The target is signal peptidase I from the SAR202 cluster.

Target sequence: MDFITGFIQRLIYLFTSARFVVDGASMEPTLVDSQSVVAVRSGRRSIRLERGDIVVFSHPEYPERIFIKRIVGFPDEQVRVAGGQVYIDDLLLPEPYLNGWTVDRPDLNRTWWNGPGELFVVGDNRQESRDSRSFGPVDGELILGRVWLRCWPLSSWTVEPGRKGRE

Starting binder sequence: DEELRKEQKALFREGLPLVEEALKKARKSGKPDAKEAIKEYKDLRKDVRYFIKNDDVSEDDRFDLGMDAFDLAMYLKNN

The two are predicted to dock like this:
């Protein structure tokens, strides 16, 4: 391992405290079980959340449970899920990170209205994810951070995995 | 936390001079954006010198220092 790779590994180890291990399949294929991620919350790198960002948050009912999901709806938006698609204020949300895989879950087809400060979050693995389609919008105060780096294993390092494939 | 800060300072003390030499080599070799990377390194060096001499740099600010260094190291890894 050359100097630069070793330096990077030590930087991550020593300077990040918001590291999380992916547990489960809800963000497949974007994040796979046992991968490690670094989330950012504050400082210069805590920039405004963008649609399609992946966030780490505390479960609204079980605060010790930590979830990783993708933001599809922002405060004060209408979010409608129908036919495997997401509509924001009645406009189809392009979701290129799904690679054309849409899954209709009729039991989860509903319309929500996000309040001030609320986010609507959905796993990329639409069949296997328990997310806002089940428990509703998430208060932004529960956000622990935005996933910035997928950092384990080394072969799968990806900066800004929530922003890959977006135009 | 005191031992963590010592290790963070040691990593910078040991590693940044090597990063600097690699950035100078990248500039001599005509790598893209090398002048900008060196400018970023100089800003980082100023802040790291303060951090090494002081214990009042917050965890958030230390995180920013680490990630500024990470950006430079990634530049070198990719070039």

All structures and outcomes here are a model's predictions about the interface, and none is a laboratory measurement.

## Variant 1

Leu16→Asn + Phe70→Leu in the binder is predicted to destabilize the complex severely. In the parent, the starting design, Leu16 on helix 1 only grazes target Phe7, whereas Phe70 on helix 3 sits among target Ile8, Ile12, Trp148, Leu149 and Val159. The variant cannot be placed reliably. Leucine may underfill this hydrophobic site, though Asn16 could also be responsible.

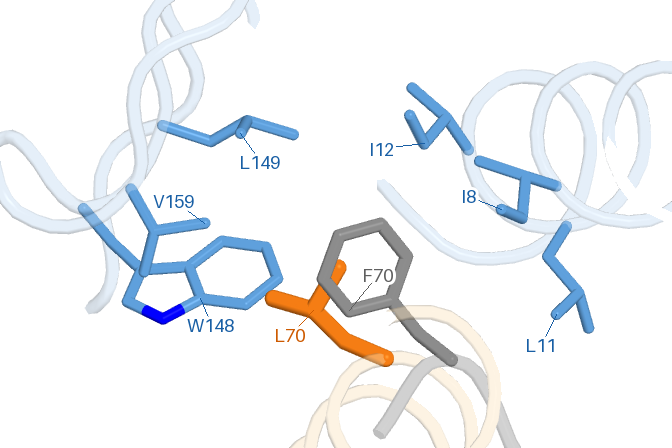
Phe70→Leu, overlaid on the parent's pose near target Ile8, Ile12 and Trp148, with the old side chain gray, the new one orange and target residues blue. In every panel, a dashed line is a polar contact in that particular model; the description keeps to bonds found in a majority of the models.

## Variant 2

Phe63→Val + Met67→Glu is predicted to be neutral, so the parent stays. On helix 3, Val63 gives up the ring's contacts with target Thr16 and Val40. Glu67 remains against target Trp148 and trades Arg45 for a salt bridge to Arg146, which may offset the lost packing.

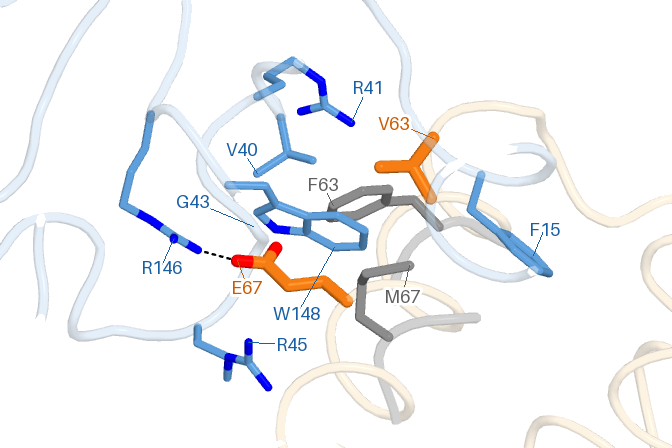
Phe63→Val + Met67→Glu, with target Phe15, Val40, Arg146 and Trp148.

## Variant 3

With Gly15→Leu + Asp68→Trp, predicted binding is reduced, and the binder's position becomes uncertain. The parent's Asp68 forms salt bridges with target Arg44 and Arg45, which tryptophan cannot replace. Gly15 lies close to target Phe3 and Phe7, where leucine may lack room.

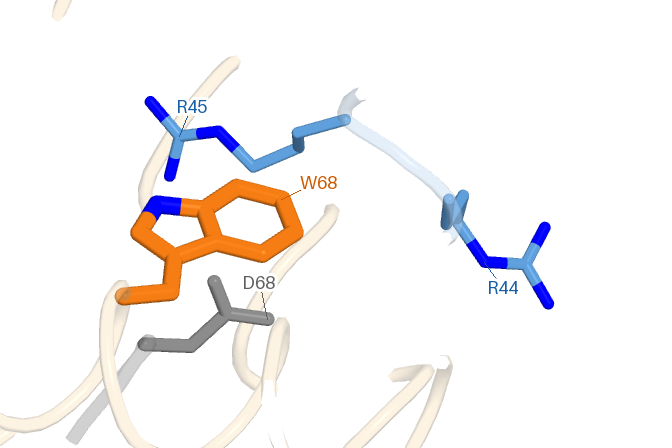
Asp68→Trp, with target Arg44 and Arg45.

## Variant 4

Glu59→Tyr + Asp68→Glu is predicted to bind worse. Tyr59 only skims target Phe15, Thr16 and Ser17, adding little to glutamate's faint contact with Ser17. Glu68 keeps the negative charge but loses the salt bridges, suggesting that side-chain length matters as well as charge.

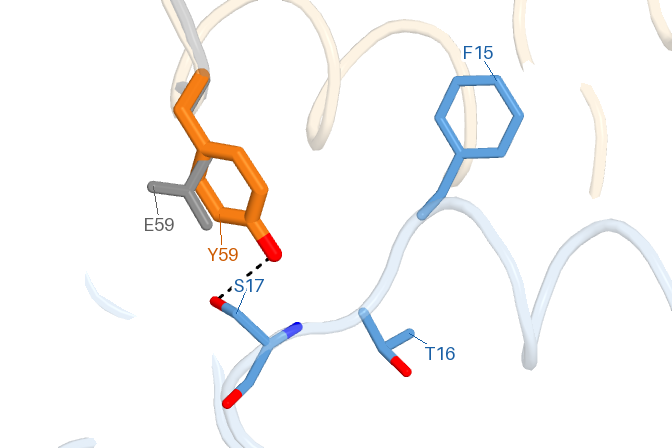
Glu59→Tyr, with target Phe15, Thr16 and Ser17.

## Variant 5

Asp68→Ala + Ala73→Thr is predicted to be deleterious, and yields no dependable pose. Alanine removes the charge facing the target's arginines. Threonine puts a branched, polar group where Ala73 fits against target Phe7 and Ile8. Either could explain the decline.

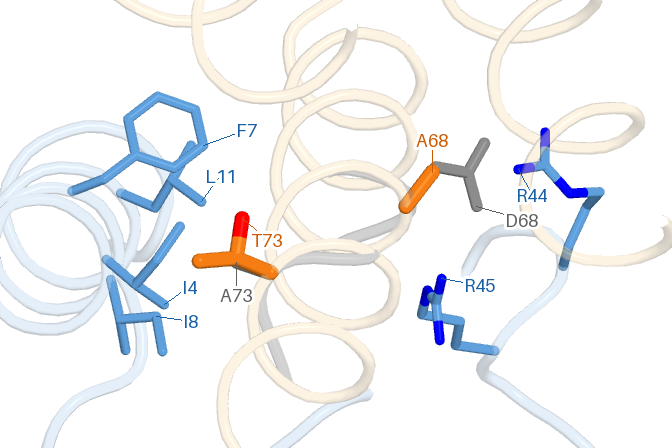
Asp68→Ala + Ala73→Thr, overlaid on the parent's pose near target Phe7, Ile8, Arg44 and Arg45.

## Variant 6

With Val19→Ile + Gly66→Asn, the modelled interaction gets stronger, and this variant becomes the parent. Gly66 hardly reached the target, but Asn66 hydrogen-bonds to the backbone of target Leu11 and rests against Leu14 and Phe15. Ile19 loses valine's contacts with target Phe3 and Phe7, while binder Leu18 picks up Phe7 and binder Gln8 loses its hydrogen bond to target Leu14. Asn66 is the likelier source of the gain, although neither change is tested alone.

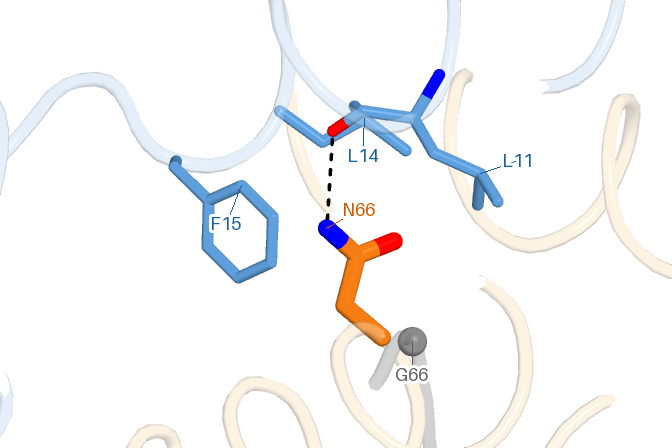
Gly66→Asn, with target Leu11, Leu14 and Phe15.

## Variant 7

Leu11→Tyr + Glu14→Arg is predicted to bind far worse, with no trustworthy placement. In the parent, binder Leu11 nestles against target Phe7, Arg10 and Leu11, and binder Glu14 forms a salt bridge with that same arginine. Reversing the charge probably turns attraction into repulsion, and tyrosine may be too bulky.

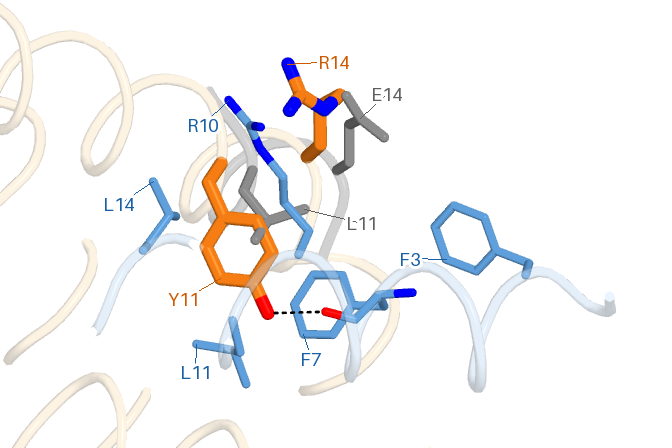
Leu11→Tyr + Glu14→Arg, with target Phe7, Arg10 and Leu11.

## Variant 8

Leu11→Ala + Met67→Ile leaves predicted binding essentially unchanged, and is not carried forward. Ala11 retains only target Arg10 from leucine's contacts. Ile67 loses target Val40 but keeps Phe15, Arg45 and Trp148. Binder position 11 apparently tolerates a smaller nonpolar residue, at least in this pairing.

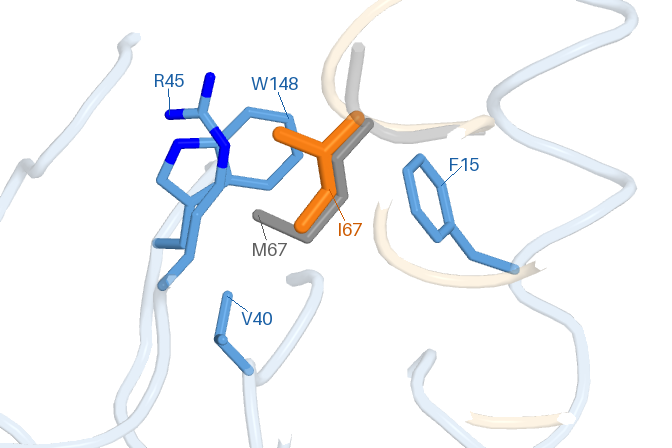
Met67→Ile, with target Phe15, Val40, Arg45 and Trp148.

## Variant 9

Asn66→Ala + Phe70→Tyr is predicted to be strongly deleterious. Ala66 still touches target Phe15 but loses the hydrogen bond to the backbone of target Leu11. Tyr70 gains a hydrogen bond to target Trp157 and loses Ile12. The new bond may not repay the lost one, or the cost of placing a hydroxyl in a hydrophobic site.

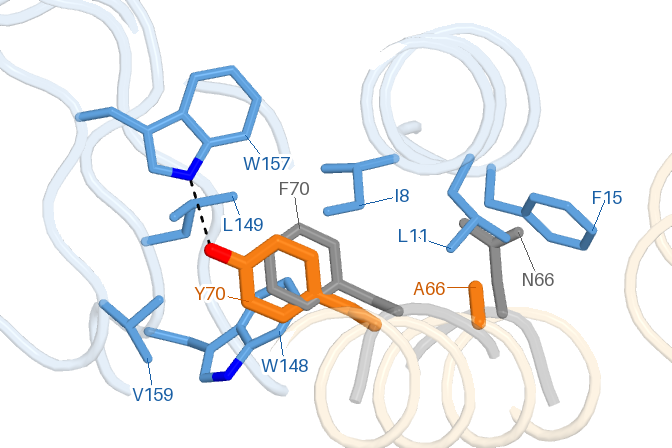
Asn66→Ala + Phe70→Tyr, with target Leu11, Phe15, Trp148 and Trp157.

## Variant 10

The modelled interaction gets much weaker with Gln8→Arg + Asp60→Val, and the pose is unresolved. In the parent, Gln8 lies against target Leu14 and Asp60 hydrogen-bonds to target Ser42. Valine cannot make that bond, and arginine adds positive charge against an arginine-rich target, but these modest contacts do not clearly explain so large a drop.

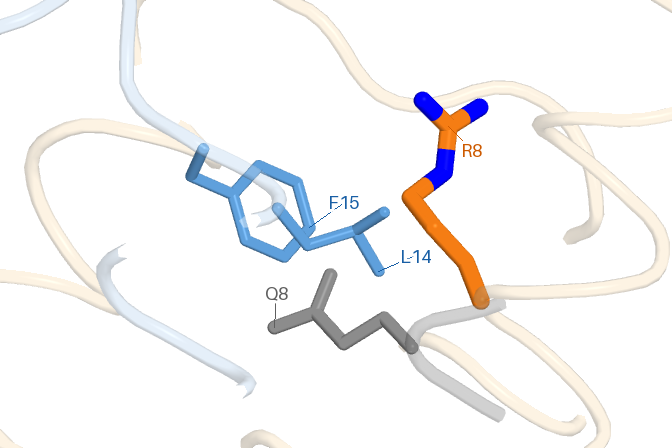
Gln8→Arg, with target Leu14 and Phe15.

## Variant 11

Asp64→Glu + Asp71→Ile is predicted to stabilize the complex, and both changes pass into the new parent. Asp64 lay along target Gly43 and Arg44, hydrogen-bonding to the latter's backbone, whereas Glu64 rests against Arg45. Ile71 exchanges a salt bridge to Arg45 for nonpolar contact with target Trp148. Binder Asp60 also loses its bond to target Ser42. Covering the tryptophan may be worth more than these polar contacts, though the two changes are not separated.

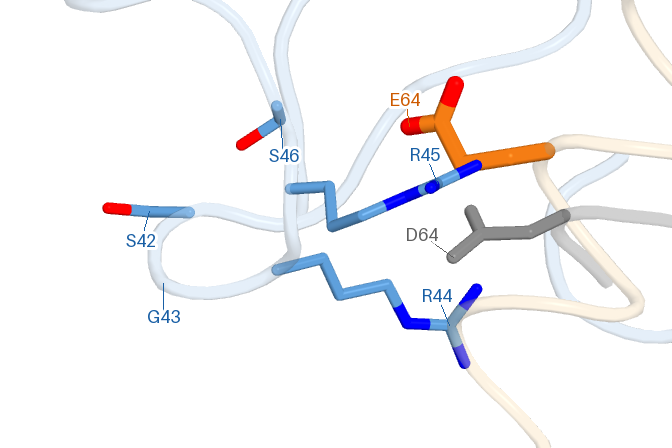
Asp64→Glu, with target Gly43, Arg44 and Arg45.

## Variant 12

Predicted binding is sharply reduced by Ala73→Leu + Met74→Phe. Leu73 keeps alanine's contact with target Phe7 but loses Ile8, while Phe74 meets target Ile8 and Trp157 just as methionine did. The contacts change too little to explain the drop, although two enlarged neighbors could crowd the target's helix.

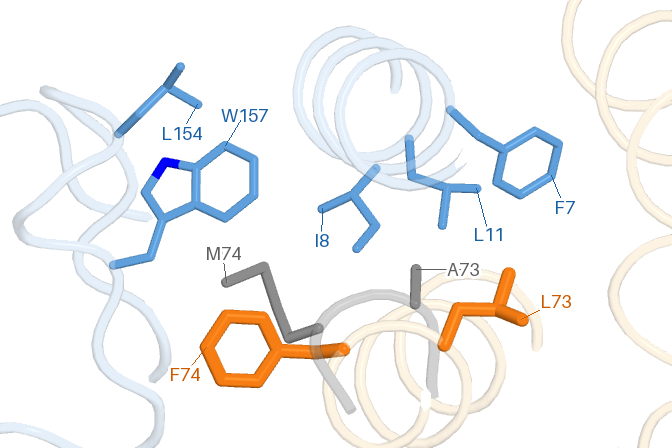
Ala73→Leu + Met74→Phe, with target Phe7, Ile8 and Trp157.

## Variant 13

Leu11→Lys + Phe12→Tyr is predicted to destabilize the complex greatly, leaving no convincing pose. Lysine brings a positive charge to leucine's site beside target Phe7 and Arg10, which probably suits neither. Binder Phe12 only brushes target Leu11, so the effect of its added hydroxyl is harder to judge.

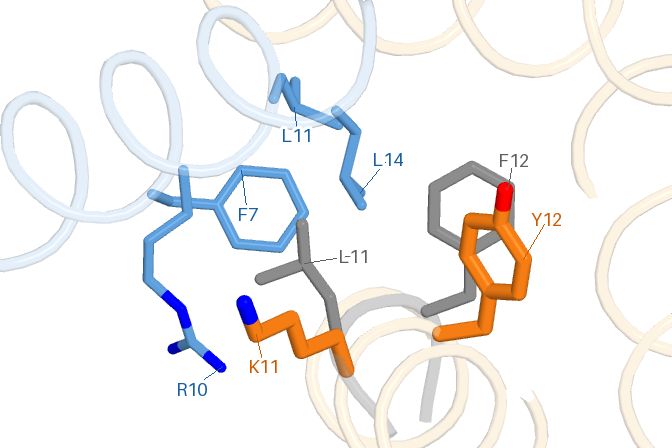
Leu11→Lys + Phe12→Tyr, overlaid on the parent's pose near target Phe7, Arg10 and Leu11.

## Variant 14

Phe12→Leu + Ile71→His is predicted to bind much worse, and the model cannot settle on a placement. Histidine is more polar than the isoleucine that covers target Trp148. Binder Phe12 has little target contact but might support the binder's own fold, so the cause remains ambiguous.

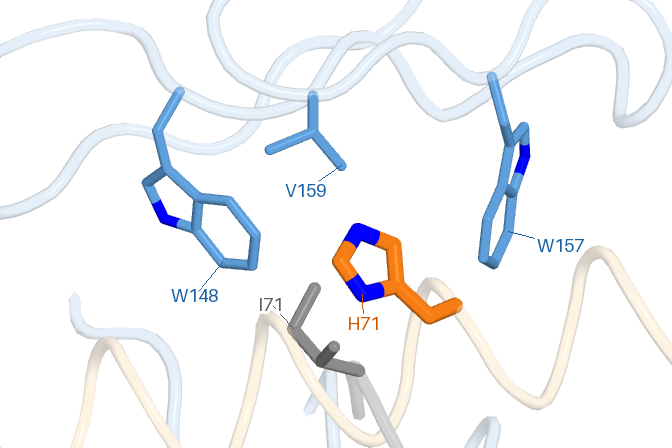
Ile71→His, with target Trp148, Trp157 and Val159.

## Variant 15

With Leu11→Met + Met67→Val, the modelled interaction gets weaker. Met11 keeps leucine's partners and adds target Leu14. Val67 stays against target Phe15 and Trp148, exchanging Val40 for Arg45. Binder Ala73 loses target Phe7, perhaps reflecting a small shift, but the contacts offer no clear explanation.

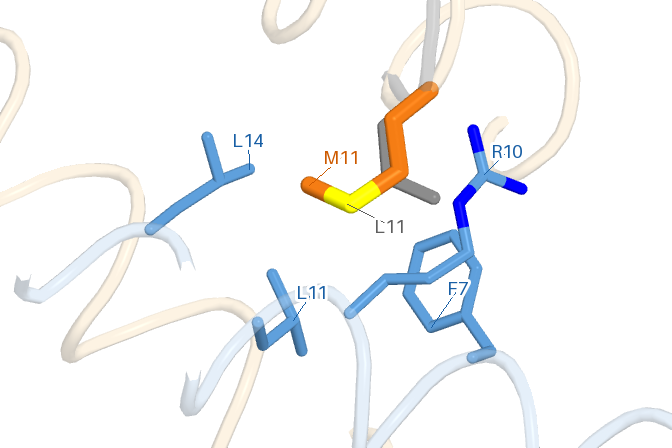
Leu11→Met, with target Phe7, Arg10, Leu11 and Leu14.

## Variant 16

Leu11→Asp + Leu18→Ala is predicted to be highly deleterious, with no reliable binding arrangement. Aspartate might pair with target Arg10, but it also places a charge beside target Phe7 and Leu11. Alanine removes most of the side chain that covers target Phe3, Ile4 and Phe7. Together they probably strip helix 1 of much of its hydrophobic contact.

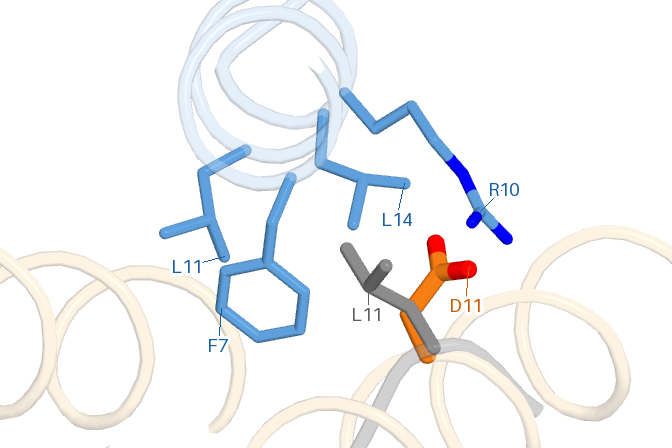
Leu11→Asp, overlaid on the parent's pose near target Phe7, Arg10 and Leu11.

## Variant 17

Lys24→Glu + Met67→Lys is predicted to be neutral, and the parent is retained. Neither residue at binder position 24 contacts the target consistently. Lys67 meets target Phe15, Val40 and Trp148 as methionine does, presumably through the hydrocarbon part of its side chain.

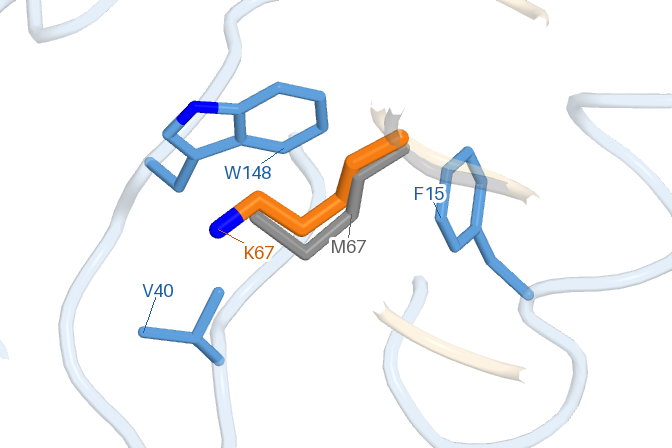
Met67→Lys, with target Phe15, Val40 and Trp148.

## The resulting design

The best design is variant 11, carrying Val19→Ile + Asp64→Glu + Gly66→Asn + Asp71→Ile. It is predicted to bind far better than the starting design, and its interface is modelled with confidence.

Final binder sequence: DEELRKEQKALFREGLPLIEEALKKARKSGKPDAKEAIKEYKDLRKDVRYFIKNDDVSEDDRFELNMDAFILAMYLKNN

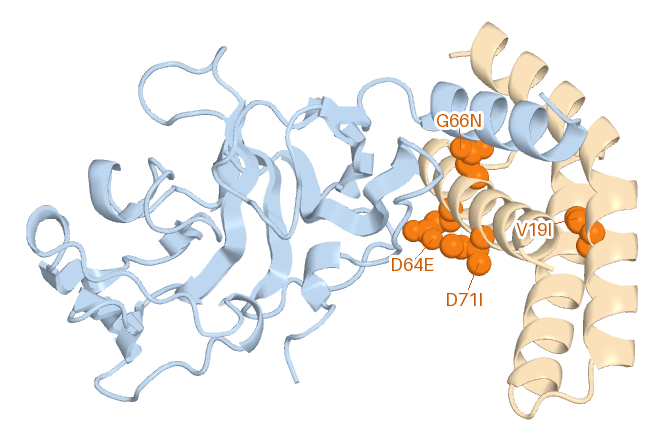
The final complex, with the target pale blue, the binder pale orange and side chains that differ from the start as orange spheres.

## What the predictions favor

The predictions favor a largely hydrophobic binder face covering the target's N-terminal helix, from Phe3 to Phe15, and the patch around Trp148 and Trp157. Since every variant carries paired changes, preferences at single positions are inferences.

On binder helix 3, the favored residues are phenylalanine at 70 against target Ile8, Ile12, Leu149 and Trp157, nonpolar isoleucine at 71 against Trp148, and small alanine at 73 beside flexible Met74. Asparagine at 66 supplies a hydrogen bond to the target's backbone. Position 67 is more permissive, with glutamate, isoleucine and lysine all appearing in neutral variants. Aspartate at 68 is worth keeping, since every variant replacing it is predicted to bind worse, although it is not among the final design's contacts.

On binder helix 1, the predictions favor leucines at 11 and 18 around target Phe7, with alanine apparently tolerated at 11, and glutamate at 14 opposite target Arg10. They argue against charged or aromatic residues at binder position 11, a positive charge at 14, leucine or tyrosine at 70, histidine at 71, and added bulk at 73 and 74.